The target is the molecular chaperone DnaJ from Opitutae, possibly a single domain of it.

Target sequence: MKKSEIFLPKVAAKPGNMLFRFSLGQALYDEGETTSAIPHLKECANSREDWMLPRILLGKAMLADGQDANAKPILEAALQLAVEQDHDDPAKELRSILADF

Starting minibinder sequence: EEEEEEEELEERLKDMMEIAMDIARDLLEDEEEYEAFKEKVPEMVKRAKENGLTEETLEELFDELFEFLEELAFNRRRRR

The two are predicted to dock like this:
């Protein structure tokens, strides 16, 4: 059973639960459904200004979906959060991704 | 038919546990956070099985797991 098939009904039952929504977005991204993942990850990012992870996945999903111009400012915001929050490993990854722009 | 349903619920329980652990591994960067979650899971599963596996008890178990994940991931990070 796919992870997205587990989380889709959870999100439907509790649409305001951002951890369920993040889990659905992450599952869709990991499954290659990047277009479908984007609106869920966007809602997670919008729900909390300080939440780094959905911004990273949103940017990566947008890159995979061919939305490079839209992905760049999101990945830059994620890097700023990684630096502010002392997340060294995510910051390293984000710098590598942004260097390829 | 009833036996078939119980087998399906146990299979779903196993799948849900694997998924919860995978998400905990990704979400919880601190080893202590991950170990705290990992320690709680068997207790929660045992309680769910003792109450009888139903659609409702699986739902409650999954909700409890994600409430604990949310506390570990967000409350500690915001305070540090």
């Amino acid at each position: 059973m796919k992870k997205s098939e587990i989380f889709l009904p959870k999100v439907a039952a509790k649409p305001g639960n951002m951890l369920f929504r993040f889990s659905l977005g992450q599952a869709l991204y990991d499954e290659g459904e990047t277009t479908s993942a984007i609106p869920h990850l966007k809602e997670c990012a919008n729900s909390r200004e300080d939440w780094m992870l959905p911004r990273i996945l949103l940017g990566k999903a947008m890159l995979a979906d061919g939305q490079d111009a839209n992905a760049k400012p999101i990945l830059e915001a994620a890097l700023q959060l990684a630096v502010e929050q002392d997340h060294d490993d995510p910051a390293k990854e984000l710098r590598s991704i942004l260097a390829d722009f | 038919e009833e036996e078939e349903e119980e087998e399906e619920l146990e299979e779903r329980l196993k799948d849900m546990m694997e998924i919860a652990m995978d998400i905990a591994r990704d979400l919880l960067e601190d080893e202590e956070e991950y170990e705290a979650f990992k320690e709680k899971v068997p207790e929660m599963v045992k309680r769910a099985k003792e109450n009888g596996l139903t659609e409702e008890t699986l739902e409650e178990l999954f909700d409890e797991l994600f409430e604990f994940l949310e506390e570990l991931a967000f409350n500690r990070r915001r305070r540090r």

All structures and outcomes described here are computed predictions, not laboratory measurements.

What happens when L28A and E29A put two alanines into a loop of the binder? The pair is predicted to be harmful. Glu29 only grazes the target's Met52, His87 and Pro90, and Leu28 makes no lasting contact, yet the variant cannot be placed confidently on the target. Such thin contacts do little to explain the loss.

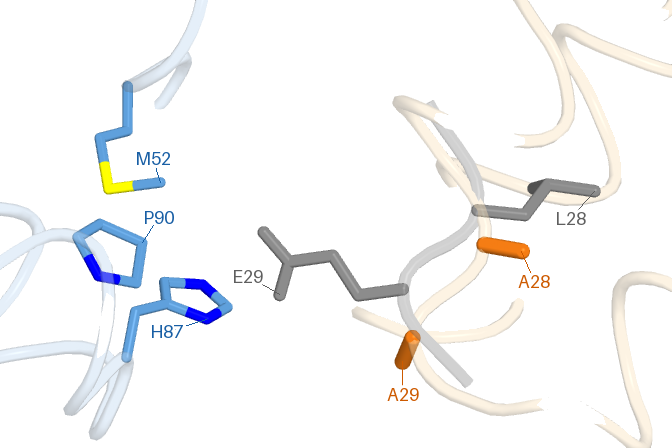
L28A and E29A beside the target's Met52, His87 and Pro90, with old side chains in gray, new ones in orange and target residues in blue. Throughout, dashed lines are the polar contacts of just the one model drawn; a bond that most other predictions lack is treated as absent in the text.

Back on the starting design, how does F74L fare in the binder's third helix? It is predicted to be harmful. Phe74 rests against the target's Trp51, whereas with leucine no reliable pose emerges. Leucine is also hydrophobic, but a tryptophan probably pairs better with a broad, flat ring.

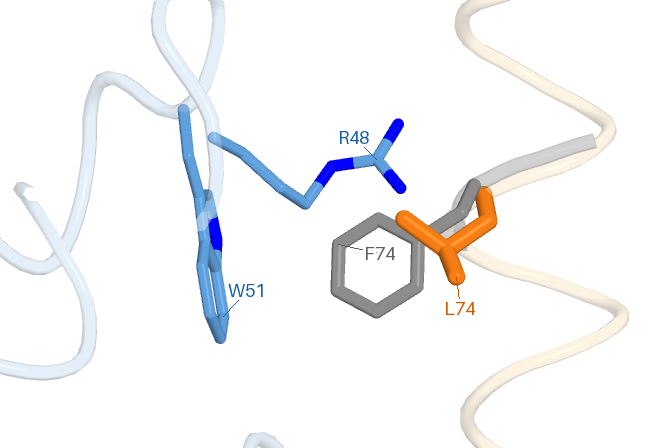
F74L with the target's Arg48 and Trp51.

What do I19D and L27R do in the first helix? Together they are predicted to be harmful. The binder's Ile19 lies against the target's Lys3, Ile6 and Phe7, and its Leu27 against the target's Leu19. With both charged, the binding mode becomes uncertain. Burying a charge on a greasy surface is costly, though either change could be responsible.

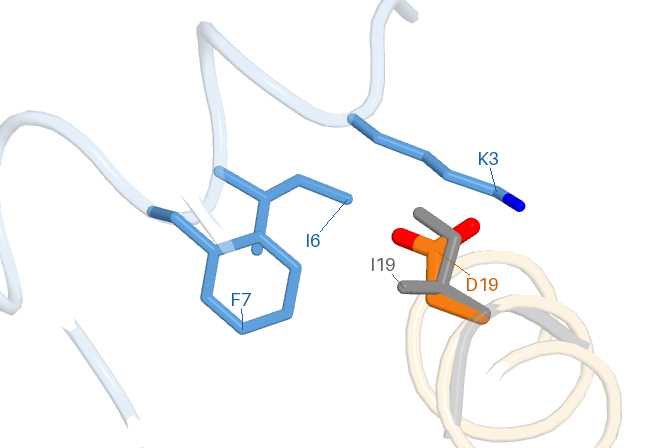
I19D with the target's Lys3, Ile6 and Phe7.

Suppose E29A in the loop is combined with E35R in the second helix and A73V in the third? This set is predicted to be very helpful, and it becomes the best design so far. Ala29 now brushes only the target's His87, and positions 35 and 73 have no steady target contact before or after. Elsewhere, the binder's Leu27 gains packing against the target's Phe22. The helices may sit a little differently, but no single change can take the credit.

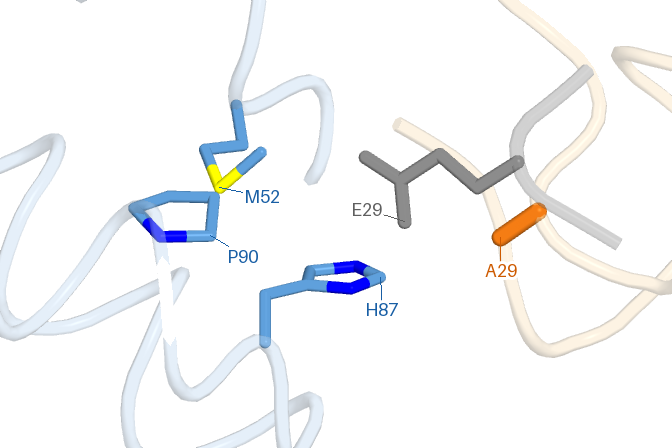
E29A with the target's Met52, His87 and Pro90.

With those three changes carried forward, what comes of F62G in the third helix and R80S at the binder's tail? The prediction is that they are very harmful. Phe62 covers the target's Ile6, Phe7 and Lys10, while Arg80 makes backbone-to-backbone hydrogen bonds with its Met52 and Leu53. The variant has no dependable pose. Glycine removes the ring and tends to loosen helices, a plausible cause, although the tail change may contribute.

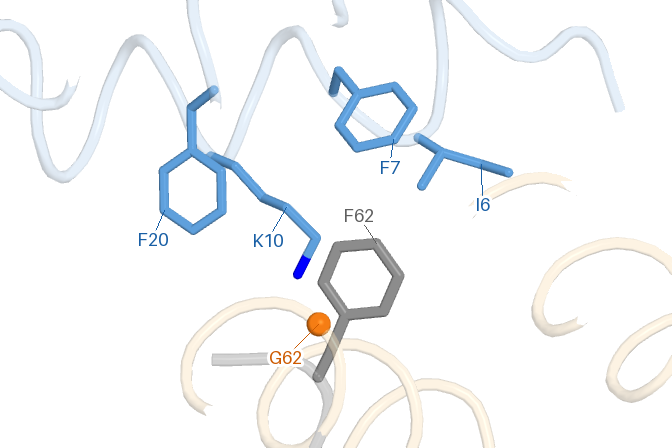
F62G with the target's Ile6, Phe7, Lys10 and Phe20.

How about reversing the tail residue's charge with R80E alone? This is predicted to be very harmful. The backbone bonds to the target's Met52 and Leu53 disappear, and new packing of the binder's Ile23 on the target's Ser23, and of Leu27 on the target's Leu19, does not compensate. Glutamate has the same backbone atoms, so arginine's side chain presumably helps position the tail.

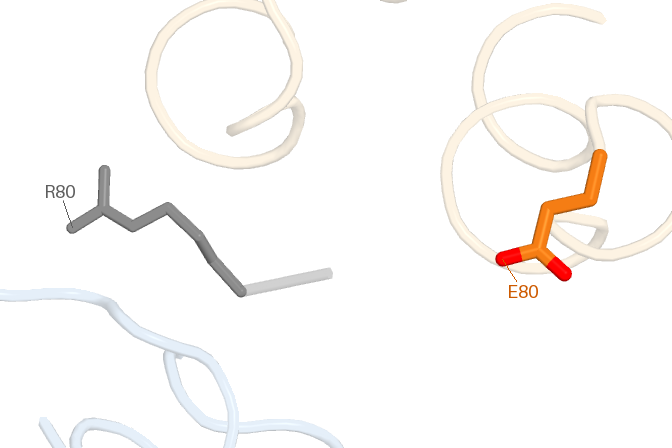
R80E, with no target residue close enough to draw.

Where do D22E and D26H, both in the first helix, lead? They are predicted to be very harmful. Glu22 keeps the salt bridge that Asp22 makes with the target's Lys3. Asp26, however, hydrogen-bonds to the target's Gln26, while His26 merely skims its Leu53. That lost bond is the likelier cause, though neither change is tested alone.

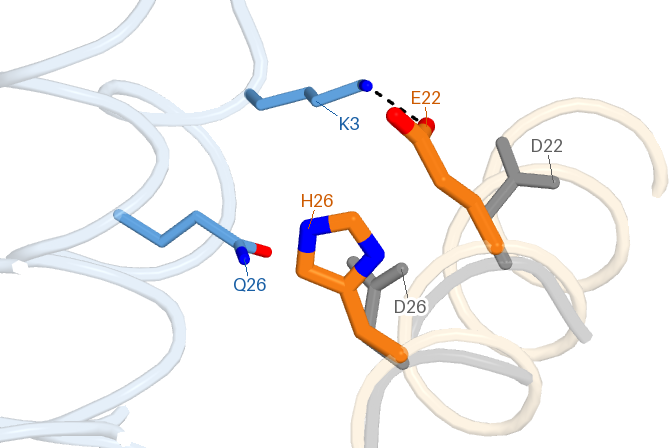
D22E and D26H with the target's Lys3 and Gln26.

What if I19L in the first helix accompanies D63S in the third? The combination is predicted to be very harmful. The binder's Ile19 sits against the target's Lys3 and Phe7, and Asp63 forms a salt bridge with its Lys10. No convincing pose remains afterward. Leucine branches differently and serine has no charge to offer the lysine, so shape, charge or both may matter.

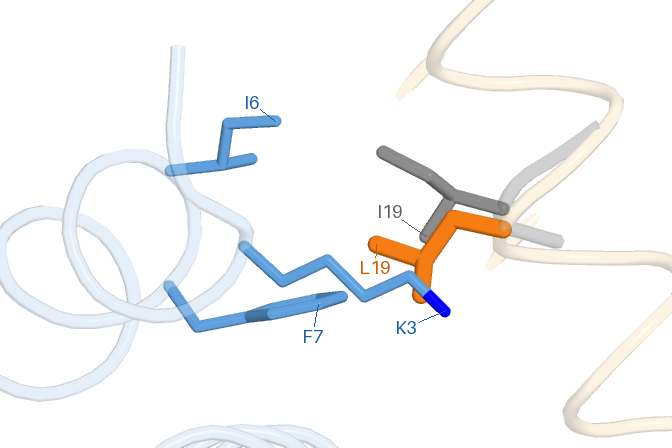
I19L with the target's Lys3, Ile6 and Phe7.

What is the effect of F66M in the third helix? It is predicted to be harmful. Methionine touches the same target residues as phenylalanine, namely Phe7, Leu19 and Phe20, and the binder's Arg80 even gains a backbone hydrogen bond to the target's Trp51. Keeping the same neighbors is not enough: a rigid ring probably fills this aromatic patch better than a flexible chain.

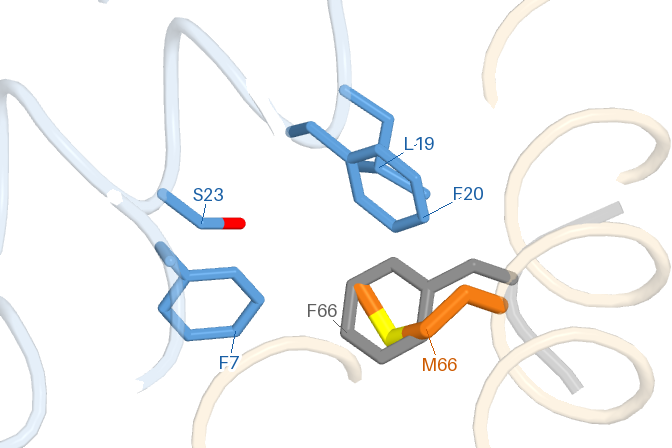
F66M with the target's Phe7, Leu19, Phe20 and Ser23.

And if F66M comes with L28A in the loop and K38V in the second helix? The trio is predicted to be very harmful. Of the original residues, only Phe66 steadily touches the target, at Phe7, Leu19 and Phe20. F66M alone keeps a pose, but this variant has no trustworthy one, suggesting that at least one of the other changes adds damage.

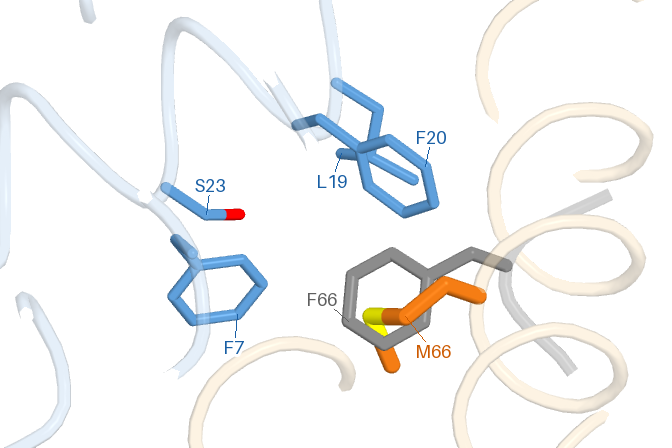
F66M in this variant, with the target's Phe7, Leu19, Phe20 and Ser23.

How does the design respond to E39D and P42F in the second helix? They are predicted to be helpful, and both join the best design so far. Neither position holds a target contact before or after, so the interface offers no explanation. Proline lacks the backbone hydrogen that a helix uses for bonding, and replacing it may steady the fold, but the two changes are not separated.

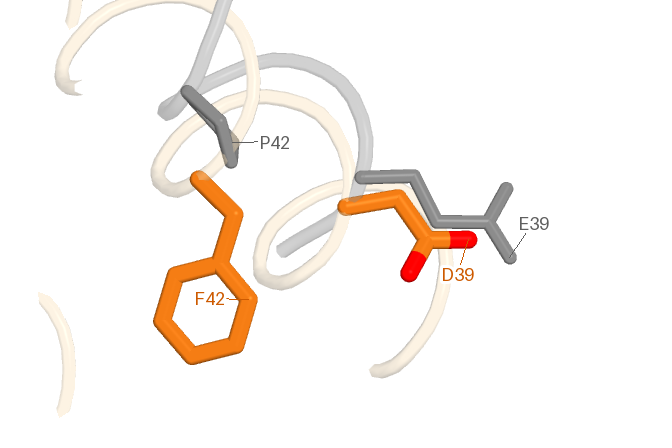
E39D and P42F, with no target residue close enough to draw.

On this new background, what follows from I23E in the first helix together with F66M? This variant is predicted to be very harmful. The binder's Ile23 leans on the target's Phe7. Glu23 keeps that contact and adds a salt bridge to the target's Lys3 and a hydrogen bond to its Ser23. But Met66 reaches only the target's Leu19 and Phe20, losing Phe7, and the binder's Phe62 lets go of the target's Ile6. New polar bonds apparently cannot repay the weakened hydrophobic packing.

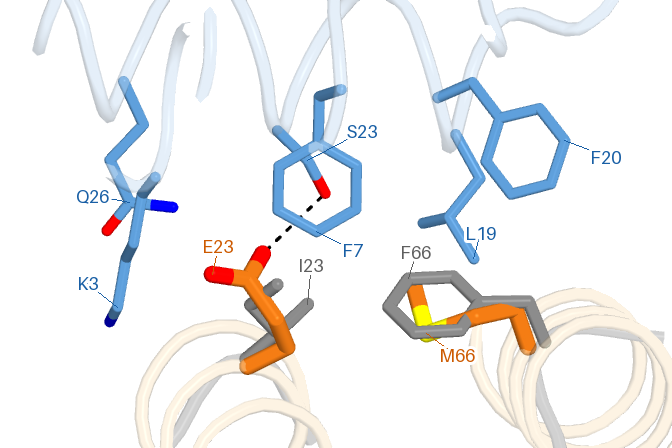
I23E and F66M with the target's Lys3, Phe7, Leu19, Phe20, Ser23 and Gln26.

What about I23Y, D63L and F66M at once? These are predicted to be very harmful. The original residues supply packing on the target's Phe7, a salt bridge to its Lys10, and cover for its Phe7, Leu19 and Phe20, respectively. The variant finds no well-defined position. Tyrosine may crowd the site and leucine cannot pair with a charge, but the blame cannot be divided.

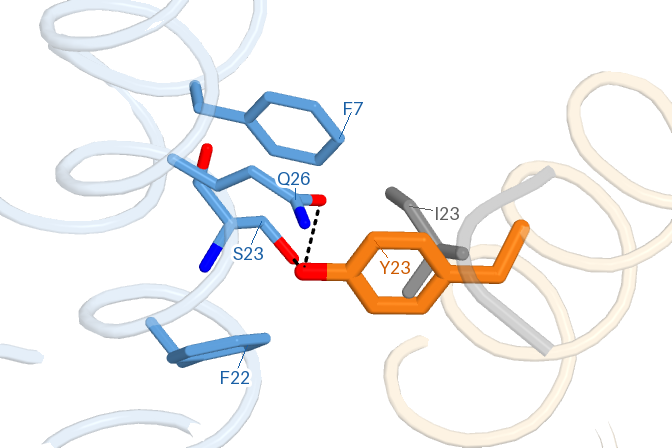
I23Y with the target's Phe7, Phe22, Ser23 and Gln26.

What does the loop change L28A do by itself? It is predicted to be very harmful. Although Leu28 has no regular contact with the target, shortening it leaves the pose unresolved, as in both earlier variants containing it. The leucine may brace the binder's own fold next to Asp26 and Leu27, which do touch the target.

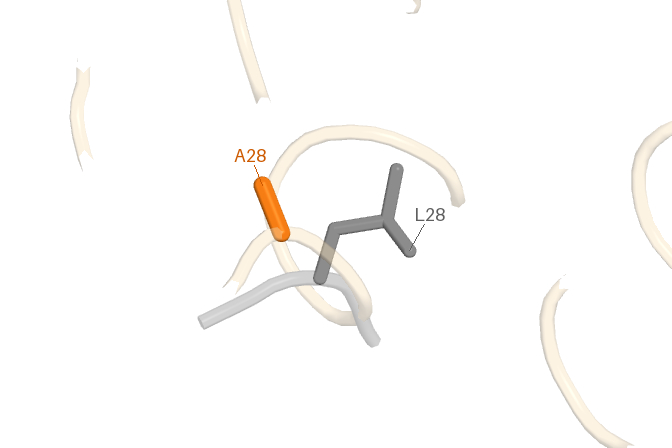
L28A, with no target residue close enough to draw.

How do A24G in the first helix and A36E in the second turn out? They are predicted to be harmless, leaving the outcome about the same. Neither site engages the target with either side chain. With nothing gained, the best design so far keeps both alanines.

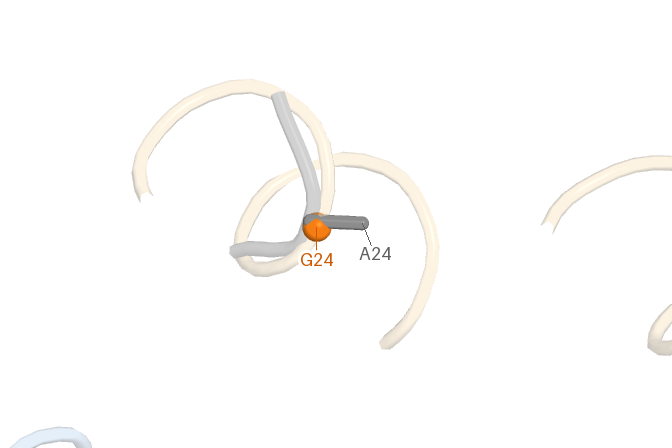
A24G, with no target residue close enough to draw.

And K38V alone, in the second helix? It is predicted to be helpful, and it is kept. Neither lysine nor valine contacts the target steadily, so any benefit is presumably indirect, perhaps through the binder's internal packing. Its earlier appearance with L28A and F66M shows how harmful companions can hide a useful change.

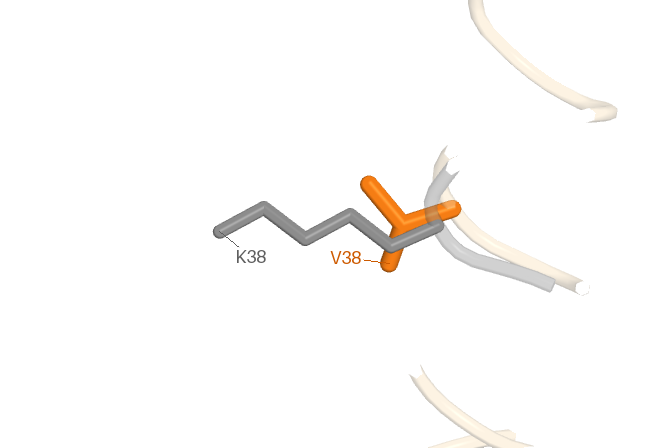
K38V, with no target residue close enough to draw.

The best design overall carries E29A, E35R, K38V, E39D, P42F and A73V. It is predicted to be far better than the start, with a confidently modelled interface.

Final sequence: EEEEEEEELEERLKDMMEIAMDIARDLLADEEEYRAFVDKVFEMVKRAKENGLTEETLEELFDELFEFLEELVFNRRRRR

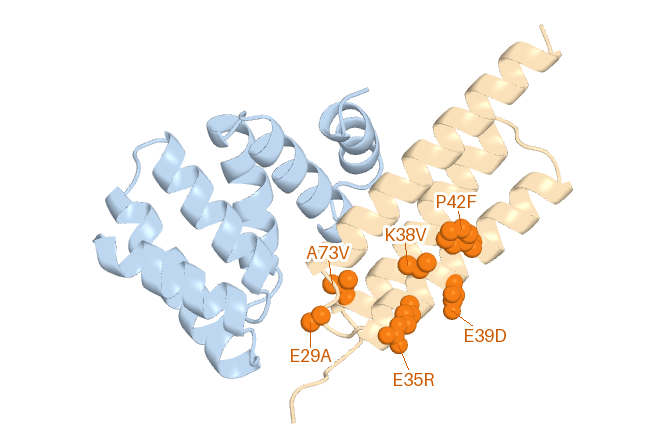
The final complex, with the target in pale blue, the binder in pale orange and side chains that differ from the start as orange spheres.

For this target, the predictions favor hydrophobic cover of the patch formed by its Ile6, Phe7, Leu19 and Phe20. The binder provides this with aromatic rings at Phe62 and Phe66, flanked by the aliphatic Ile19, Ile23 and Leu69. Its Leu27 packs against the target's Phe22 and Trp51, and the ring of Phe74 meets the target's Arg48 and Trp51. Around this core, the favored design has acids: Glu59 and Asp63 pair with the target's Lys10, and Asp26 hydrogen-bonds to its Gln26.

The predictions argue against replacing the binder's interface rings with nonaromatic residues, shortening Leu28 or making Arg80 acidic. Variants that put charges in the hydrophobic core or remove Asp26 or Asp63 also fare poorly, though always alongside other changes. The predicted gains come from leaving the main contacts intact and changing positions that touch the target little or not at all, mostly in the binder's second helix.